# Side-chain changes in a minibinder for the toxin RelE

The target was the addiction module toxin RelE from Gammaproteobacteria.

Target sequence: MRVIAKRTLRDFYQQAQFWDAKGPLEAWHVEALKAVWLTPHDIKAQICNASIVTDSLVVFNIAGNKYRLVVDVDYTRQAMFVKFVGTHAEYDKLTLKGK

Starting minibinder sequence: SKRAQRRAFKKALDKLEKQFKKDPNDVKTLKKIVIRLLKIGSHLLDEEDKQIILGWINSDDVEDHRGVVKIAEKMHEML

The two are predicted to dock like this:
């Protein structure tokens, strides 16, 4: 699947305080690029610790539970839109309703 | 300045959203607005991402156009 915008991931881990996200995010990105996820079940089957918030809204754990990656999935276009990447604490402050 | 850039982007984004609601299939008009948004926010995306977005706005599928509107909204949040 395409990941839009991959620059959002790079800008995150290029910050010194988040440098340890680079390896895990790159590994996730490689896996996502190869994947053909047609349903939320396909995502969960491959990445069992992913949280399916809605059919299109998925949260991945990155570097264990240290970081959260939130994507909006378009199964028809085979694309994911990065809505958020940040710490667990920053994620907890968000309301997912208006995103 | 950053403030001027964000305001210019928001103005173009509001125009894109209004045009999408008016006629989501007017590819020529939608594309013109999207090109402006990509120029203002050019530092947020690499060239590959811009070409993909332009491909989706040139599509005859309204859901591709809706996807472009979502991306533009995300770009505004990052500015």

All structures and binding effects described here are computed estimates, which only experiments could confirm.

Step 1. Glu77Asp, in the binder's fourth helix, left predicted affinity essentially unchanged. The change kept the negative charge while shortening the side chain by one methylene group. Neither the starting design nor the variant could be placed reliably on the target, so there were no contacts to compare. The starting design remained the parent, the best design so far and the basis for the next step.

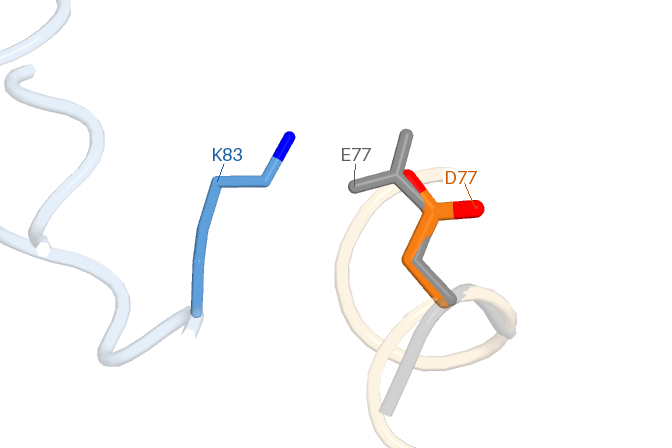
Glu77Asp near target Lys83, with the parent overlaid on the variant's pose and the old side chain in gray, the new one in orange and target residues in blue. Here and below, any dashes link polar atoms that lie close in one sampled model; only those that persist from model to model count as bonds in the text.

Step 2. Leu45Ala/Ile52Tyr, in the binder's loop after helix 2 and in helix 3, came out level with the parent in the prediction. The pair trimmed one aliphatic side chain to a methyl group and replaced another with an aromatic ring. The binding mode stayed uncertain, and neither change was kept.

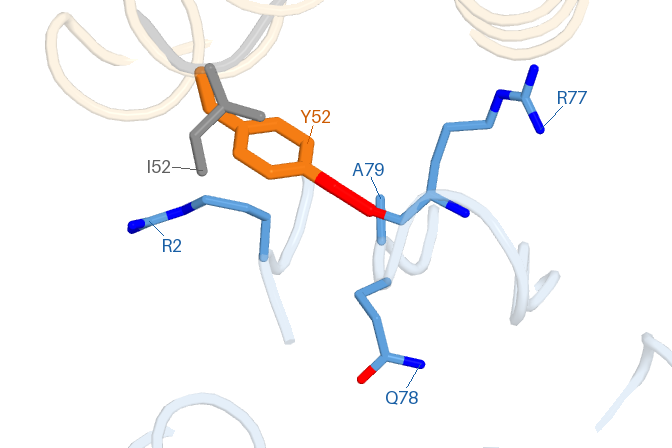
Ile52Tyr with target Arg2, Arg77, Gln78 and Ala79, the parent overlaid on the variant's pose.

Step 3. With Leu44His/Asp64Leu, in binder helices 2 and 4, predicted affinity decreased. Position 44 became more polar, while position 64 exchanged a carboxylate for a hydrocarbon side chain. Without a dependable model of either complex, the loss could not be traced to a contact or to one of the two changes.

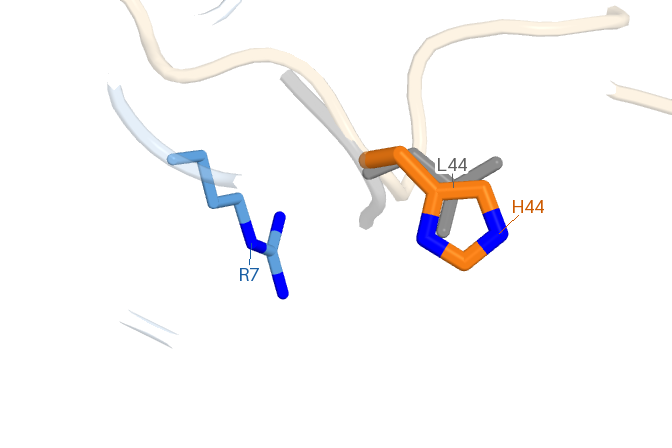
Leu44His beside target Arg7.

Step 4. Lys74Met, in binder helix 4, made no appreciable difference to predicted binding. Methionine preserved a long, flexible side chain but removed the positive charge. The variant found no well-defined position on the target either, so the result said little about what this site preferred.

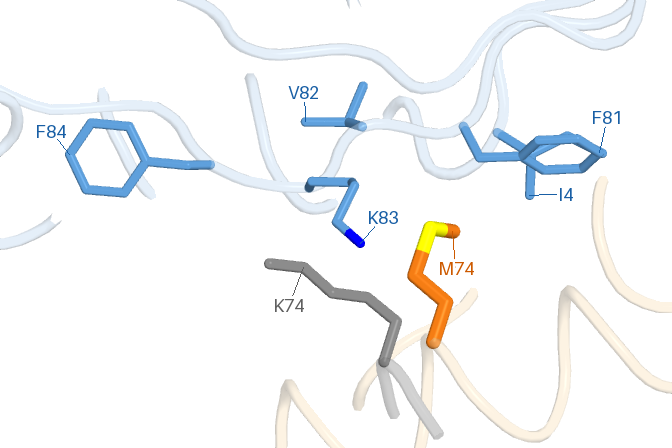
Lys74Met with target Ile4, Phe81, Val82, Lys83 and Phe84.

Step 5. Glu48Leu, in binder helix 3, was predicted to bind more weakly. Removing an acid may have been unfavorable against a target rich in arginine and lysine, although the placement was too uncertain to identify a lost partner. The parent was retained.

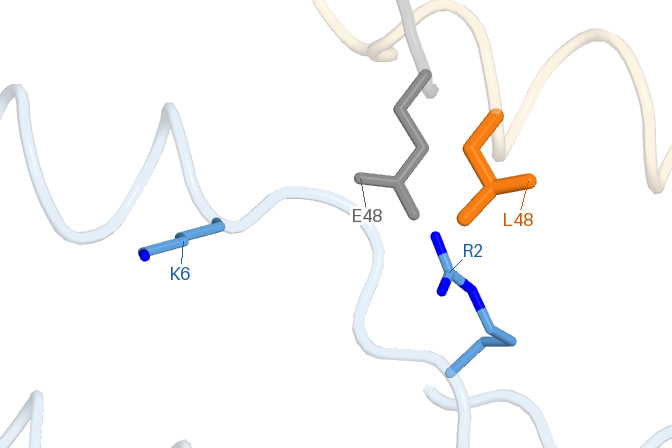
Glu48Leu near target Arg2 and Lys6.

Step 6. Glu48Leu/Asp49Met, at adjacent positions in binder helix 3, came out behind in the prediction. Both carboxylates gave way to nonpolar groups, and the complex remained poorly defined. Since Glu48Leu alone had already lowered predicted affinity, no separate penalty could be assigned to Asp49Met.

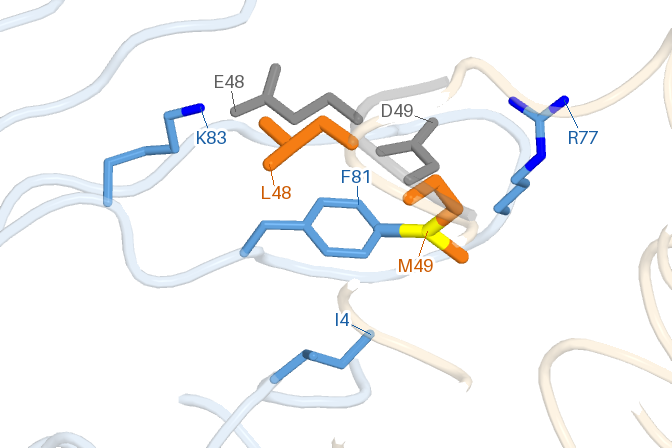
Glu48Leu/Asp49Met with target Ile4, Arg77, Phe81 and Lys83, the parent overlaid on the variant's pose.

Step 7. Predicted affinity decreased with Glu48Arg/Asp64Glu, in binder helices 3 and 4. The first change reversed a charge, and the second lengthened an acidic side chain. Every variant lacking Glu48 had now fallen behind, consistent with a preference for an acid there. No trustworthy contacts supported that inference, however, and Asp64Glu could have contributed.

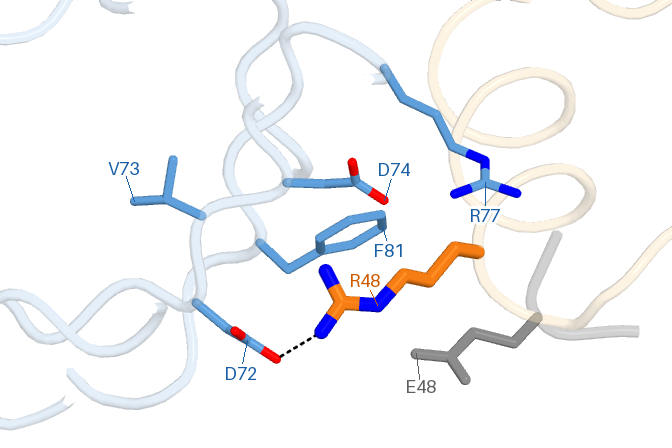
Glu48Arg with target Asp72, Val73, Asp74, Arg77 and Phe81, the parent overlaid on the variant's pose.

Step 8. The variant Asp46Ile/Asp64Leu, altered in the binder's loop after helix 2 and in helix 4, was predicted to bind more weakly than the parent. As in step 6, acids had been replaced by hydrophobic residues, which may have reduced attraction to the target's basic side chains. The docking was again unresolved, and the two changes could not be separated.

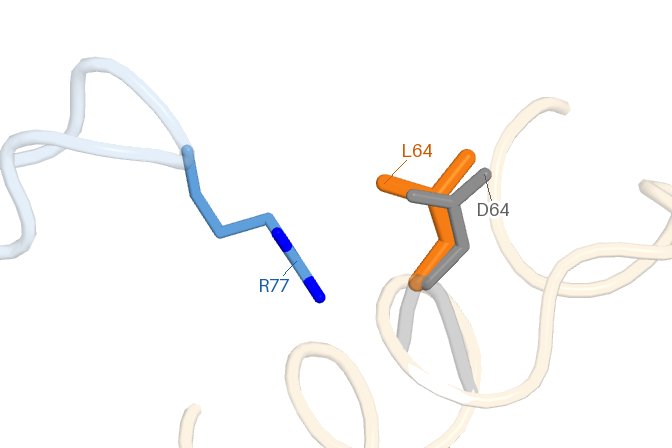
Asp64Leu beside target Arg77, the parent overlaid on the variant's pose.

Step 9. Leu38Met/Trp56Phe, in binder helices 2 and 3, decreased predicted affinity. Both positions stayed hydrophobic, but position 38 lost its branching and position 56 lost the larger indole ring and its hydrogen-bond donor. No reliable interface was available to explain the result, and the pair was dropped.

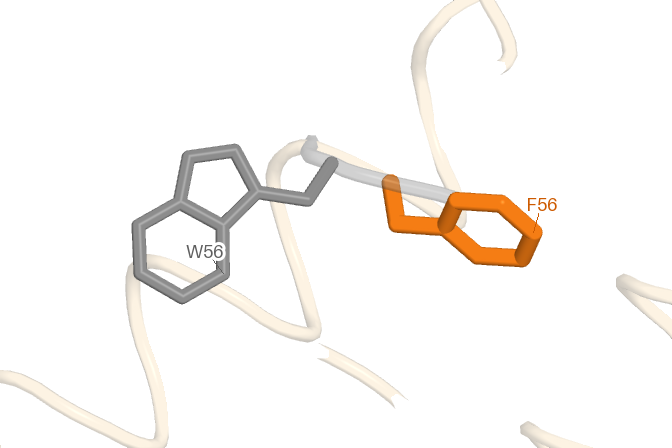
Trp56Phe, the parent overlaid on the variant's pose, with no target residue close enough to be drawn.

Step 10. Ile71Tyr/Lys74Thr, about a turn apart in binder helix 4, left predicted affinity much as it was. Unlike the parent, this variant had identifiable contacts. Tyr71 lay against target Ile4 and Phe81, a hydrophobic surface suited to an aromatic ring, while the short Thr74 only grazed target Phe81, Val82 and Lys83. These contacts brought no clear advantage, and the starting design remained the parent.

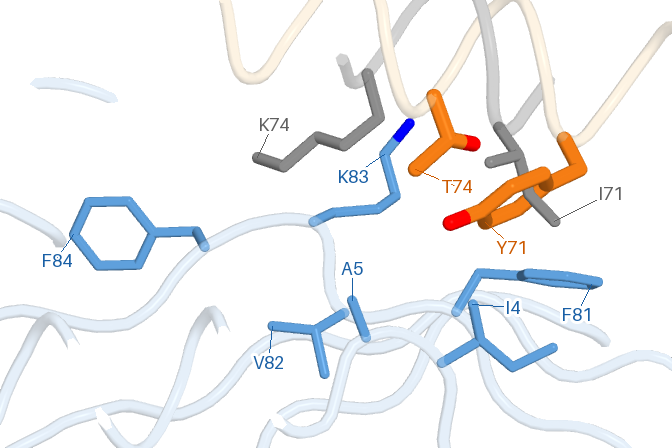
Ile71Tyr/Lys74Thr with target Ile4, Ala5, Phe81, Val82, Lys83 and Phe84.

Step 11. With Met78Val, near the end of binder helix 4, predicted affinity increased greatly. Met78 had belonged to a design with no settled binding mode, whereas Val78 rested against Phe81 and Lys83 on a target strand. A compact, branched side chain can fit against both an aromatic ring and the hydrocarbon stem of a lysine, and it probably let the helix seat more closely than the longer methionine allowed. Met78Val was carried forward as the new parent.

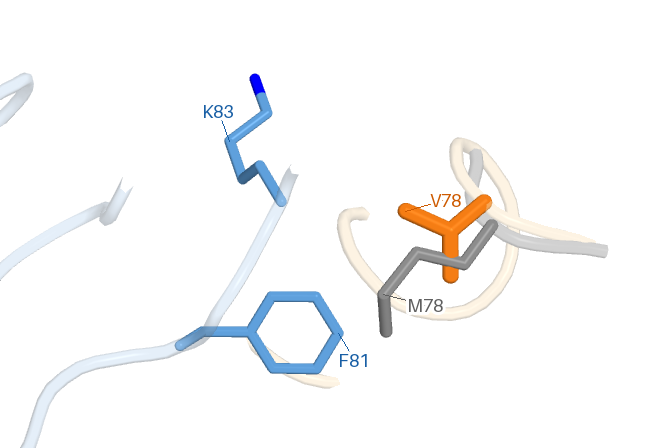
Met78Val with target Phe81 and Lys83, the previous binder overlaid on the variant's pose.

Step 12. Lys74Ala, in binder helix 4, came out far behind the new parent in the prediction. Lys74 had lain against target Asp72 and Phe81 and formed a salt bridge with Asp72. Ala74 touched Phe81 and Lys83 but offered nothing to the carboxylate. Elsewhere, binder Asp46 lost its hydrogen bonds to the backbone of target Lys6 and Arg7, along with its packing against Arg7. New salt bridges, from binder Asp46 to target Lys6 and from binder Glu48 to target Arg2, evidently did not compensate. A polar partner for Asp72 thus appeared to matter once the binder was docked, which could explain why replacing Lys74 had made little difference in the poorly placed starting design.

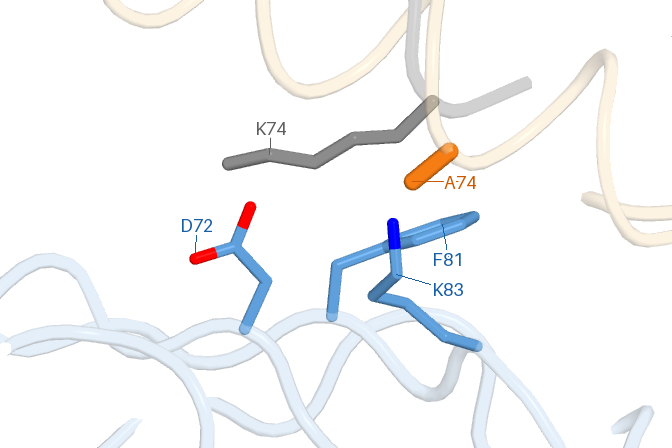
Lys74Ala with target Asp72, Phe81 and Lys83.

Step 13. Asp49Glu, in binder helix 3, was predicted to bind much more weakly. Asp49 had sat against Ile4 on the target's N-terminal strand, but with Glu49 the binder no longer had a dependable placement. Because the charge was conserved, the likely cause was geometric: an extra methylene group can crowd a close contact or displace a carboxylate. The parent was kept.

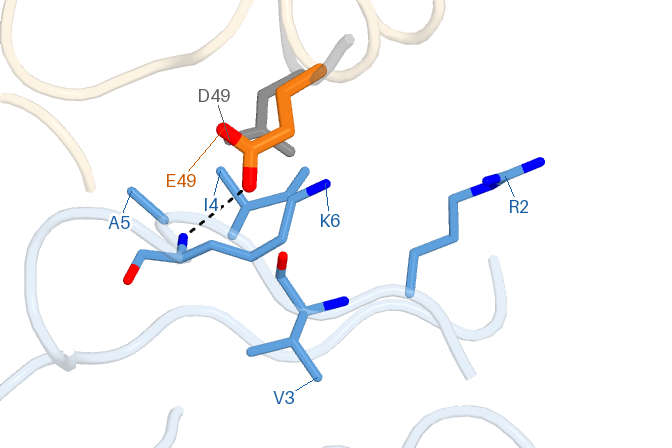
Asp49Glu with target Arg2, Val3, Ile4, Ala5 and Lys6.

Step 14. Predicted affinity decreased sharply with Leu44Met/Glu63Leu, in binder helices 2 and 4. In the parent, Leu44 had only brushed target Ala5, Arg7 and Thr8, and the backbone of Glu63 had hydrogen-bonded to target Arg77. The variant lost the defined binding mode. Neither original side chain had made a substantial contact, so the contacts did not explain so large a loss or show which change caused it.

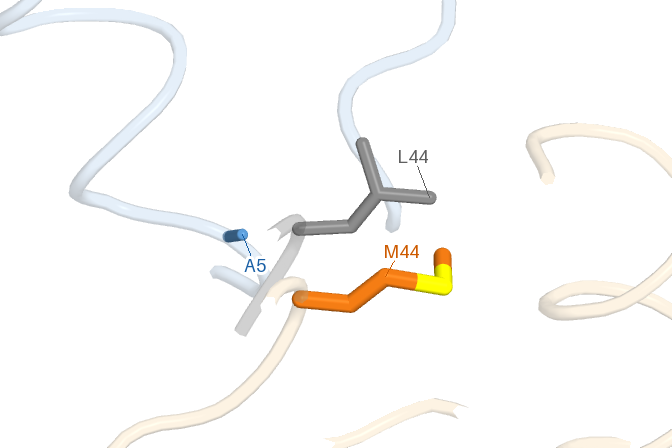
Leu44Met beside target Ala5.

Step 15. Leu45Lys, in the binder's loop after helix 2, fell far behind in the prediction. The backbone of Leu45 had hydrogen-bonded to target Arg7, whereas the variant could not be docked with confidence. Lysine has the same backbone groups, so the effect was probably indirect. Its positive charge may have been repelled by target Lys6 and Arg7, or the loop may have needed leucine to hold its binding shape. The change was discarded.

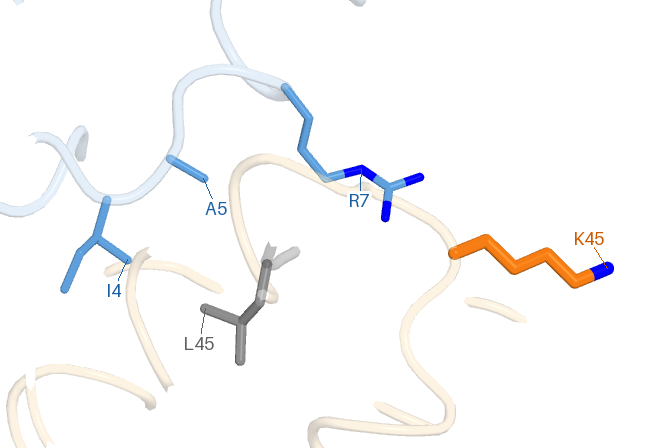
Leu45Lys with target Ile4, Ala5 and Arg7, the variant overlaid on the parent's pose.

Step 16. Lys39Arg/Lys74Asn, in binder helices 2 and 4, was predicted to bind more tightly. Neither lysine nor arginine at position 39 made a persistent target contact. At position 74, the salt bridge to target Asp72 gave way to hydrogen bonds with both Asp72 and Lys83. Asn74 also packed against target Phe81 and Lys83, and binder Ile71 gained contact with Phe81. An amide can both donate and accept hydrogen bonds, so it suits a site between opposite charges in a way that alanine cannot. This made Lys74Asn the more plausible source of the gain, although it was never tested alone. Both changes were kept.

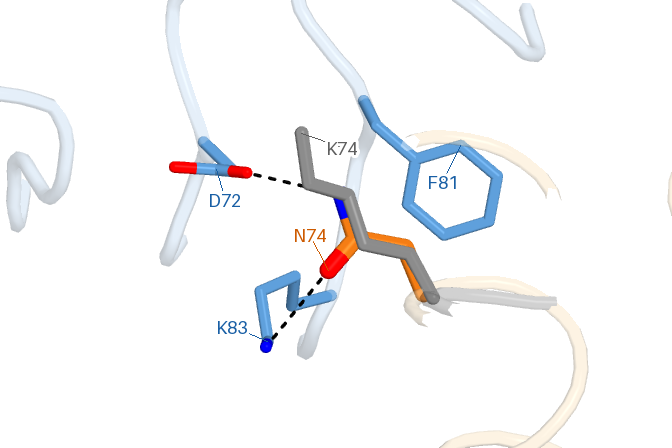
Lys74Asn with target Asp72, Phe81 and Lys83.

The best design overall carried Lys39Arg/Lys74Asn/Met78Val. It had a confidently modelled interface and was predicted to bind far more tightly than the starting design.

Final minibinder sequence: SKRAQRRAFKKALDKLEKQFKKDPNDVKTLKKIVIRLLRIGSHLLDEEDKQIILGWINSDDVEDHRGVVKIAENMHEVL

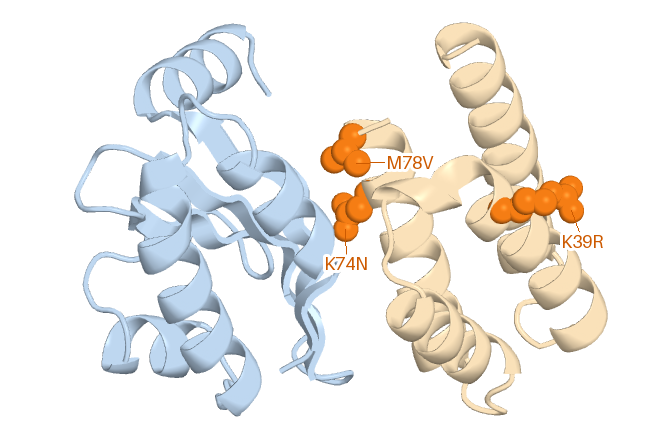
The final complex, with the target in pale blue, the binder in pale orange and the side chains that differ from the start as orange spheres.

For this target, the predictions favor a binder that covers Phe81 with hydrophobic side chains and matches the charges around it. Binder Ile71, Asn74, Met75 and Val78 all packed against that ring, and compact valine at position 78 gave the clearest single gain. Position 74 appeared to need a polar group that reached target Asp72, with asparagine also engaging target Lys83. Binder Glu77 added a salt bridge to that lysine.

The rest of the modelled interface paired basic target residues with acids and backbone groups. Binder Asp49 and Asp64 formed salt bridges with target Arg2 and Arg77, respectively, and the backbone of binder Glu63 also bonded to Arg77. The backbones of binder His43 and Leu45 engaged target Arg7, while binder Asp46 hydrogen-bonded to the backbone of target Lys6 and Arg7. Nonpolar surface came from binder Ile52 against target Arg2 and from the broad ring of binder Trp56 against target Ile4, Arg77 and Ala79. Most of these contacts were not tested individually.

The predictions argue most strongly against alanine at binder position 74, a longer acid at 49, lysine at 45 and the Leu44Met/Glu63Leu pair. More tentatively, since the evidence came from poorly placed and mostly double variants, they favor keeping Trp56 and the acids at 46, 48 and 64.